The target here was an NlpC/P60 domain-containing protein from Oxalobacter, and the binder was a nanobody of 123 residues. Every pose and every binding effect described below was computed from modelled structures, and none was measured. Residues are numbered straight along each chain, not by an antibody scheme.

Target sequence: MTPAQITEYIGMPWVSGEWDCWAFFRHCQATYYGRDVPAVDVDALDLRQVITTMETHDERSNWFEVTDPKDGDAVLMQRNRYPSHIGMWVNVDGGKVLHCAQGMGVVCQTRQALALDGWGLMTFWHHR

Starting binder sequence: QVQLQESGGGLVQAGGSLRLSCAASGQTSSLKEMGWFRQAPGKEREFVALIYLRVDITYYADSVQGRFTISRDNAETTVYLQMNSLKPEDTAVYYCAAAVKYTGRNEEEYDYWGQGTQVTVSS

The starting design met the target with two of its loops, CDR2 and CDR3. From CDR2, Y52 lay against target M12, V55 against Y9 and M12, I57 against W19 and H27, and Y59 against E18 and W19, while R54 formed a salt bridge with target E8. From CDR3, the side chain of Y102 hydrogen-bonded to the backbone of E8 and rested on G11 and M12, and R105 formed a salt bridge with E18. The surface was therefore mostly nonpolar and aromatic, with two acidic residues, E8 and E18, beside it. This design was the first running best.

The first variant carried four swaps: Y52L, I57M and Y59K in CDR2, and R105Y in CDR3. They replaced the residues that had met M12, W19 and H27, E18 and W19, and E18 respectively. Once this variant was considered, binding to the target was expected to decrease relative to the running best, which stayed in place. The new contacts could not be read with confidence. A likely factor was the loss of two aromatic rings and a salt bridge, though the four swaps could not be separated.

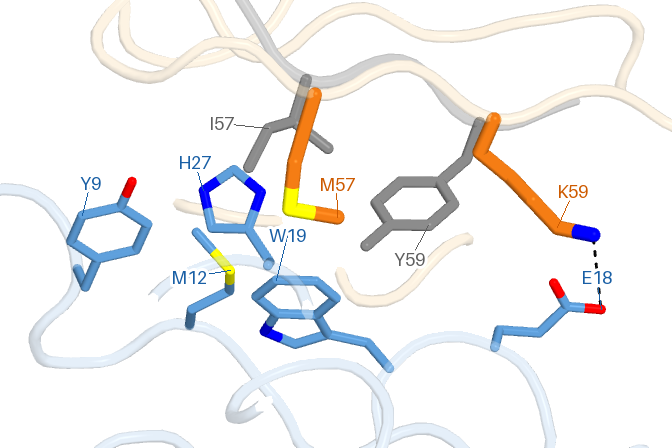
Close-up of I57M and Y59K near target residues Y9, M12, E18, W19 and H27, with the old side chains in gray, the new ones in orange and the target in blue. Here and below, any dashes link polar atoms that lie close in one sampled model; the text counts only contacts that most of the models share.

The next variant combined Y52D, Y59L, Y102R and R105T. Y102 had been the CDR3 anchor on E8, G11 and M12; the other three had touched M12, E18 and W19, and E18. The combination was predicted to be a large loss for binding, and the running best was kept. The model gave no dependable interface. Putting charge at 52 and 102, where tyrosines had met M12, probably suited that nonpolar side chain poorly, but no single swap can be blamed.

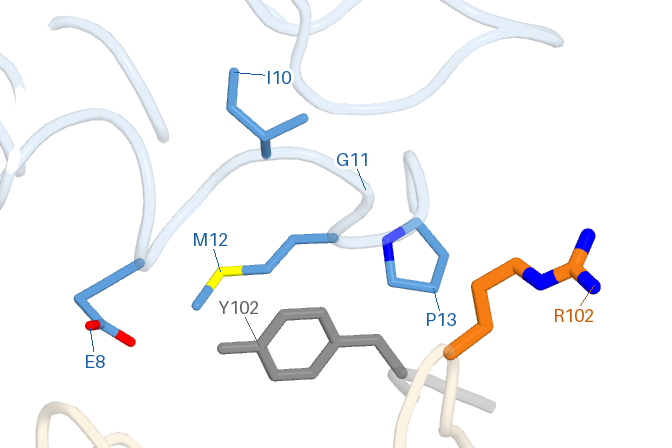
Close-up of Y102R, laid onto the earlier design's pose, with target residues E8, I10, G11, M12 and P13.

K101R changed one CDR3 residue that had no steady contact with the target. The predicted outcome for engagement of the target was essentially no change, and the running best stayed. R101 made no steady contact either, and the swap kept the positive charge, so little was altered at the interface.

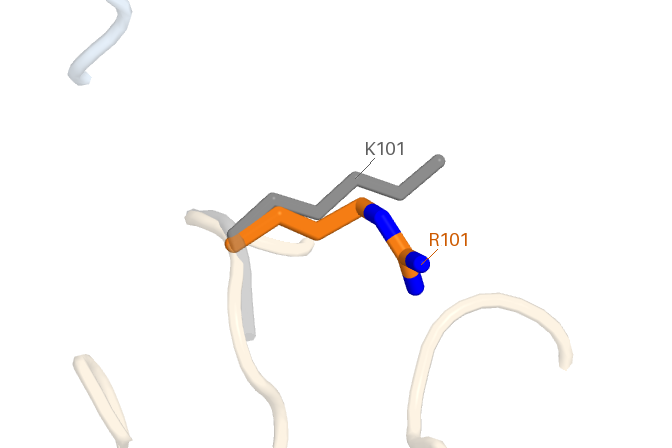
Close-up of K101R, with no target residue close enough to be drawn.

Another variant joined Y52S, V55N, Y59K and Y102M, altering the residues that had covered M12, Y9, E18, W19 and G11. With these swaps on the binder, predicted binding was far down versus the running best, which was retained. No trustworthy contacts emerged. Three aromatic rings had gone and V55 had become polar, which probably weakened the nonpolar contact, but the shares of the loss remained unknown.

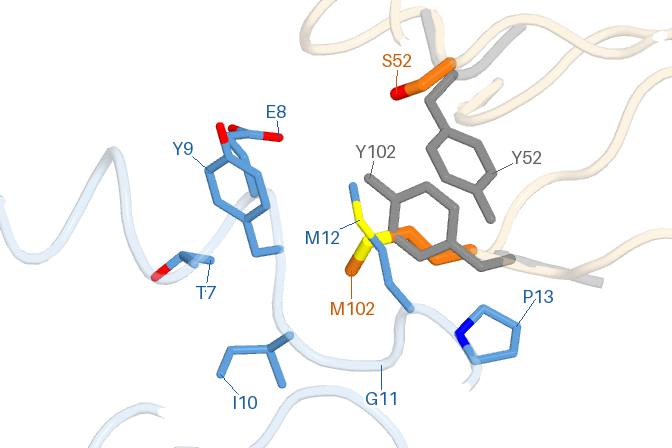
Close-up of Y52S and Y102M, laid onto the earlier design's pose, with target residues T7, E8, Y9, I10, G11, M12 and P13.

Y52V then tested the CDR2 tyrosine alone, the one resting on M12. Scored Y52V. Verdict: a large predicted loss, so the running best stood. The placement of V52 was uncertain. Valine is nonpolar too, so the likely deficit was the size and aromatic character of the tyrosine.

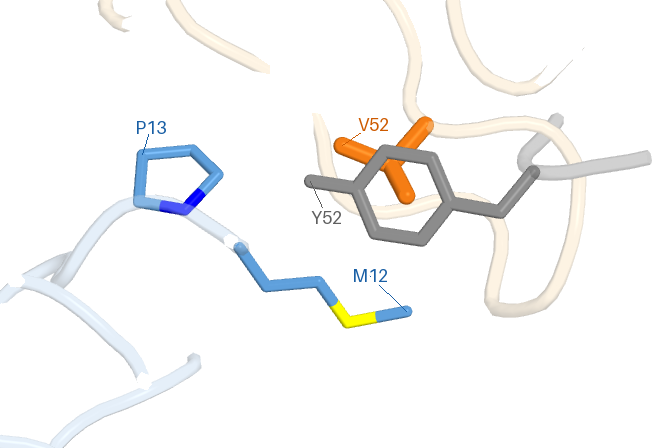
Close-up of Y52V, with target residues M12 and P13.

The following variant put Y52V together with V55I, Y102Q and G104M. G104, in CDR3, had made only slight contact with target P13; V55 had met Y9 and M12, and Y102 had met E8, G11 and M12. Once the variant was considered, binding was expected to decrease greatly relative to the running best, which was left unchanged. Its interface could not be resolved. Y52V had already been costly alone and may account for much of this, so the other three swaps cannot be judged here.

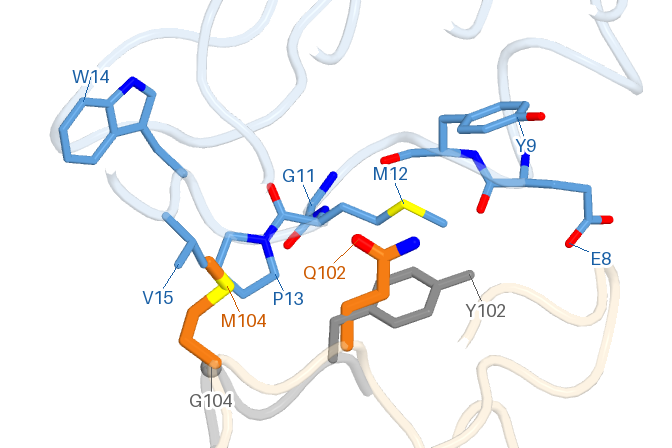
Close-up of Y102Q and G104M, laid onto the earlier design's pose, with target residues E8, Y9, G11, M12, P13, W14 and V15.

Next came E33Q, D56G, I57P and G104I. E33 in CDR1 and D56 in CDR2 had made no steady contact, I57 had lain against W19 and H27, and G104 had only grazed P13. Together these swaps were predicted to be a large gain for binding, and the variant became the new running best. I104 now sat against P13 and V15, P57 kept W19, and G56 came lightly near Y9, M12 and W19. V55 reached E8, Y59 reached V15, and the salt bridge from R105 to E18 was lost. The added nonpolar contact from I104 was a plausible contributor, but the four swaps had arrived together.

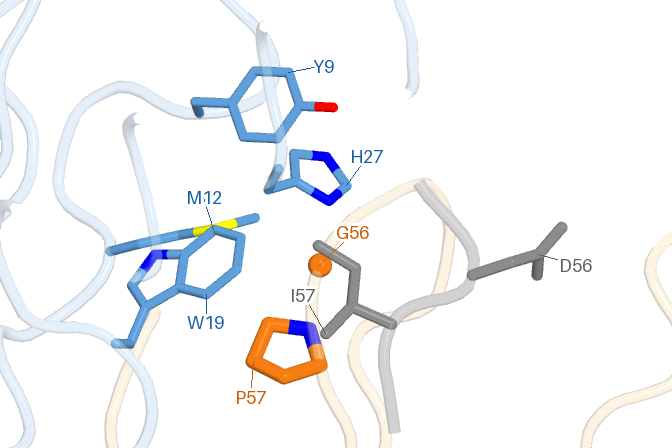
Close-up of D56G and I57P, with target residues Y9, M12, W19 and H27.

On this new background, one variant made V55L, G56Y, P57V and Y102Q. The replaced residues had met E8 and Y9 (V55), W19 (P57) and E8, G11 and M12 (Y102), with G56 only lightly engaged. The predicted outcome for engagement of the target was a large loss, and the running best was kept. No reliable contacts were modelled. Glutamine lacks the ring of Y102, and tyrosine is far bulkier than glycine at 56; either could have contributed.

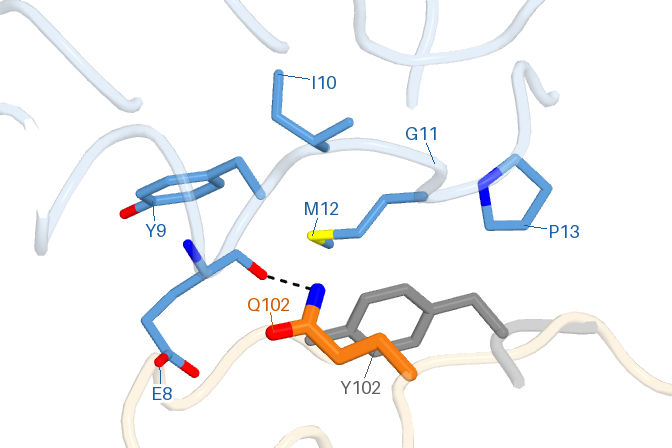
Close-up of Y102Q, with target residues E8, Y9, I10, G11, M12 and P13.

Y52N returned to the tyrosine over M12, again as a single swap. With Y52N on the binder, predicted binding was far down versus the running best, which did not change. N52 had no confident placement. Asparagine is smaller, polar and without a ring, so it probably could not replace the tyrosine's contact with M12.

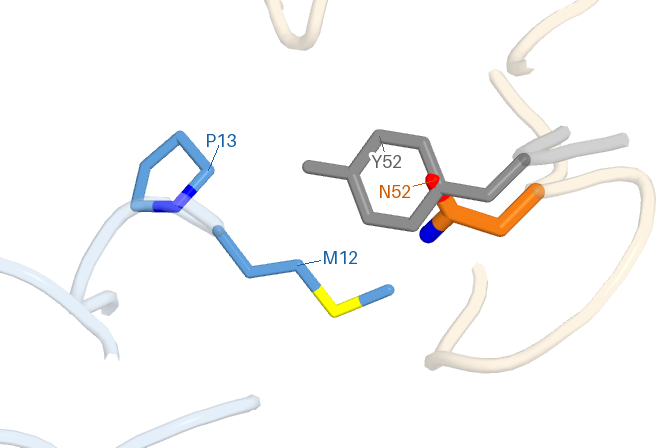
Close-up of Y52N, with target residues M12 and P13.

A further variant held Y52G, R54L, P57I and T103K. Beyond Y52 on M12, it replaced R54, which had met E8, P57, which had met W19, and T103, which had lightly touched P13. Scored together. Verdict: a large predicted loss, with the running best retained. The resulting contacts were unclear. Y52G removed the ring that two single swaps had already suggested was important, while R54L also took away a positive charge near E8; their effects remained mixed.

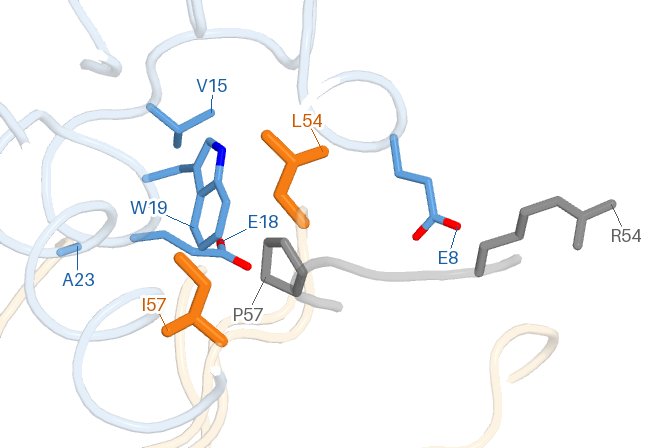
Close-up of R54L and P57I, with target residues E8, V15, E18, W19 and A23.

I104G undid one of the four swaps carried forward together, removing the isoleucine that lay against P13 and V15. Once I104G was considered, binding was expected to decrease greatly relative to the running best, so I104 stayed. G104 kept only a slight touch on P13. Glycine has no side chain to fill that nonpolar contact, which suggests that I104 was important to the earlier predicted gain.

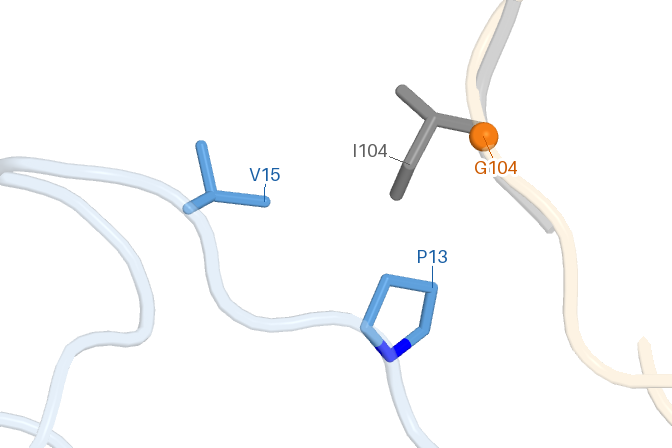
Close-up of I104G, with target residues P13 and V15.

R105W changed the CDR3 arginine that no longer had a steady target contact. This swap was predicted to be a gain for binding, and it was carried forward into the new running best. W105 made light contact with V15. A large aromatic side chain probably suited that nonpolar neighbor better than an unpaired arginine, although the contact was slim evidence.

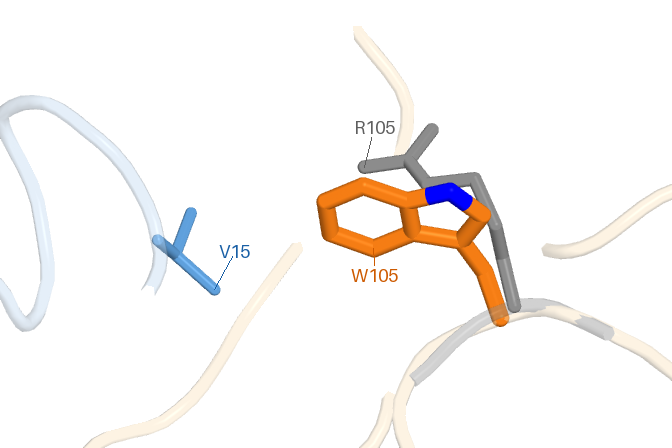
Close-up of R105W, with target residue V15.

The next variant grouped Y52L, R54S, Y59V and Y102T. The old residues had covered M12 (Y52), E8 through a salt bridge (R54), V15 and E18 (Y59), and E8, G11 and M12 (Y102). The predicted outcome for engagement of the target was a large loss, and the running best stayed. No firm interface was found. Three aromatic rings and a charge complementary to E8 had been removed at once, a likely but undivided cause.

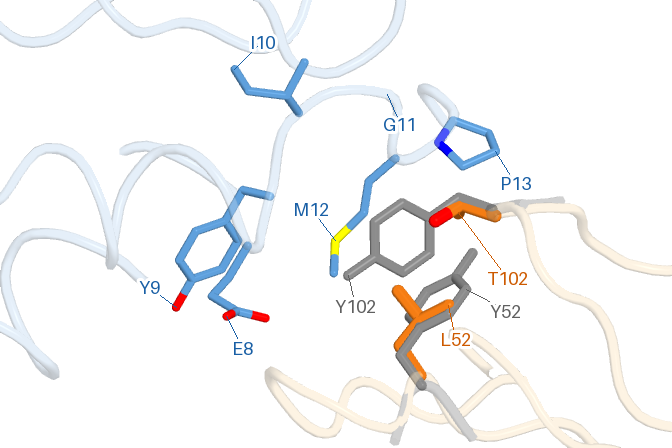
Close-up of Y52L and Y102T, laid onto the earlier design's pose, with target residues E8, Y9, I10, G11, M12 and P13.

L53W put a large aromatic residue in CDR2, where L53 had no steady contact with the target. With L53W on the binder, predicted binding was about flat versus the running best, and the swap was not carried forward. W53 gained no steady contact, so its extra surface apparently found nothing to meet.

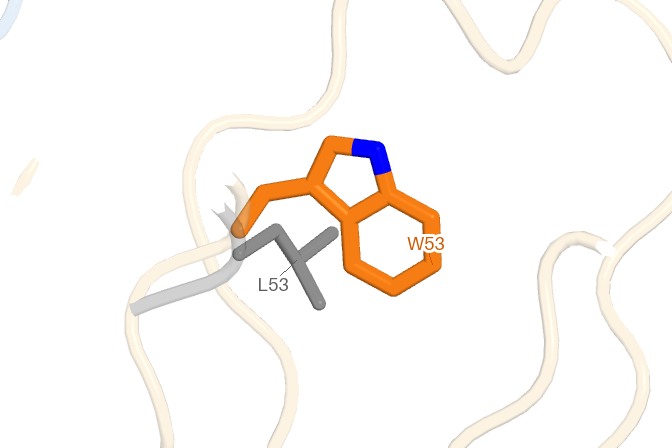
Close-up of L53W, with no target residue close enough to be drawn.

V55Y enlarged the CDR2 valine that rested on E8 and Y9. Scored V55Y. Verdict: a predicted loss, and V55 was kept. Y55 still met Y9 and added H27, but gave up E8. The bulkier side chain probably fitted this spot less well, despite its new neighbor.

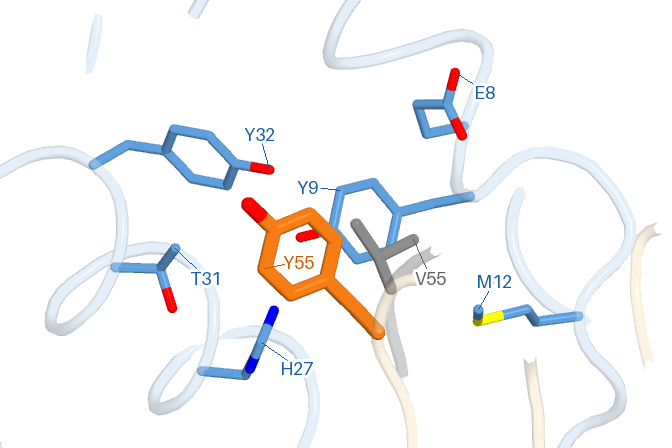
Close-up of V55Y, with target residues E8, Y9, M12, H27, T31 and Y32.

Y102I tested the CDR3 tyrosine alone, with its hydrogen bond to the E8 backbone and its contacts with G11 and M12. Once Y102I was considered, binding was expected to decrease greatly relative to the running best, which was unchanged. I102 had no dependable pose. Isoleucine is nonpolar but has neither a ring nor a hydroxyl, and this swap alone could not say which was missed.

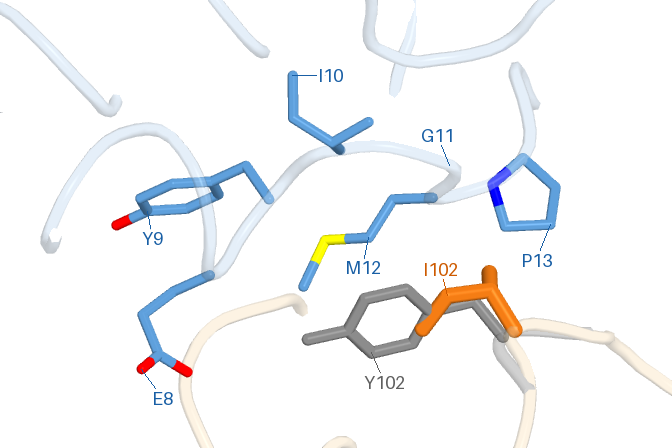
Close-up of Y102I, laid onto the earlier design's pose, with target residues E8, Y9, I10, G11, M12 and P13.

G56I added a branched side chain where G56 had come only lightly near Y9, M12 and W19. This swap was predicted to be a large loss for binding, and glycine stayed. The new contacts were not resolved with confidence. Added bulk in a spot close to three target side chains was the likely problem.

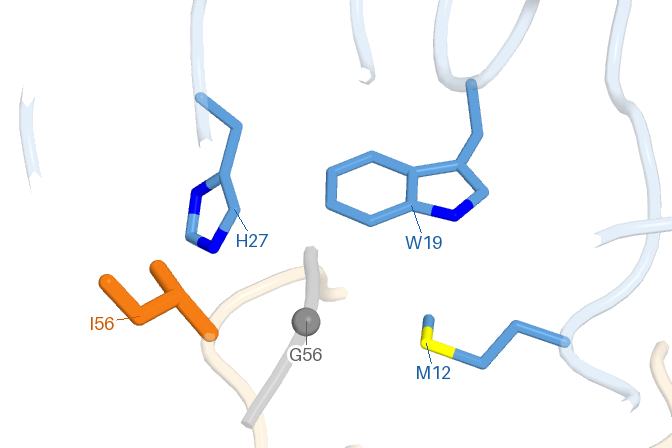
Close-up of G56I, with target residues M12, W19 and H27.

Y102F kept the ring of Y102 but removed its hydroxyl, and with it the hydrogen bond to the E8 backbone. The predicted outcome for engagement of the target was about no change, and the running best kept its tyrosine. F102 lay against I10, G11 and M12. Read beside Y102I, this suggests that the aromatic ring mattered more than the hydrogen bond.

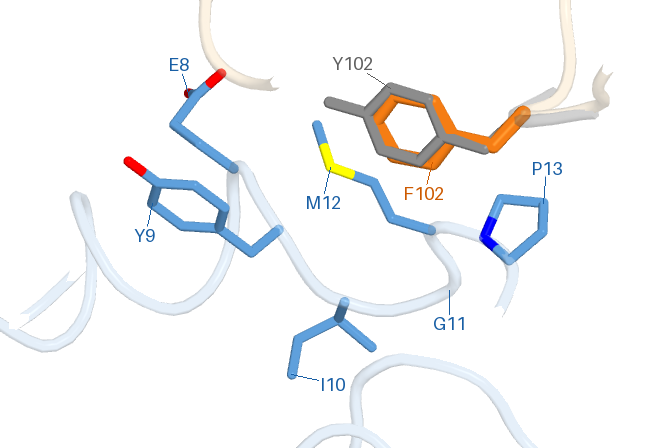
Close-up of Y102F, with target residues E8, Y9, I10, G11, M12 and P13.

The overall best was therefore the starting design with E33Q, D56G, I57P, G104I and R105W. Its binding was predicted to be far better than the start's, though its modelled interface was only moderately confident.

Final binder sequence: QVQLQESGGGLVQAGGSLRLSCAASGQTSSLKQMGWFRQAPGKEREFVALIYLRVGPTYYADSVQGRFTISRDNAETTVYLQMNSLKPEDTAVYYCAAAVKYTIWNEEEYDYWGQGTQVTVSS

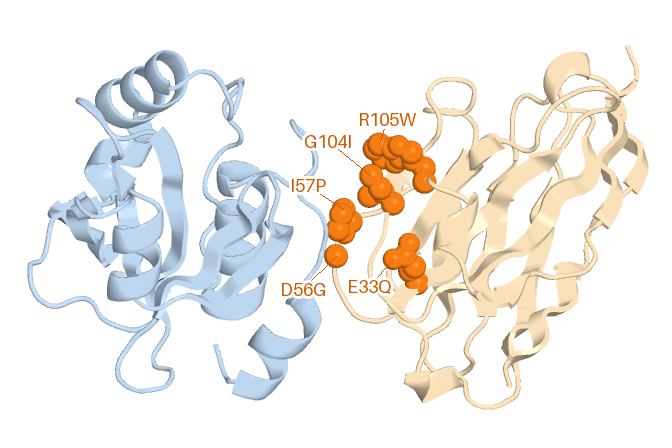
The whole final complex, with the target in pale blue, the binder in pale orange and the side chains that differ from the start as orange spheres.

Taken together, the predictions favor a binder that covers the target's nonpolar loop around G11, M12 and P13 with rings and well-sized nonpolar side chains. Position 52 wants tyrosine against M12: valine and asparagine each failed alone in the models. Position 102 wants an aromatic ring, with tyrosine and phenylalanine about equal and isoleucine much worse. Position 104 wants a nonpolar side chain such as isoleucine against P13, not glycine. Position 105 favors tryptophan over arginine once the salt bridge to E18 is absent. At 55, compact valine was preferred to tyrosine, and at 56, glycine was preferred to bulky isoleucine. R54 opposite E8 and Y59 near V15 and E18 look worth keeping, but they were changed only alongside other residues, so their own weight is unknown. The same doubt covers Q33 and P57. Positions 53 and 101 made no steady contact, and the swaps tried there changed little. The main things to avoid are losing the rings at 52 and 102, emptying position 104, and adding bulk at 55 or 56.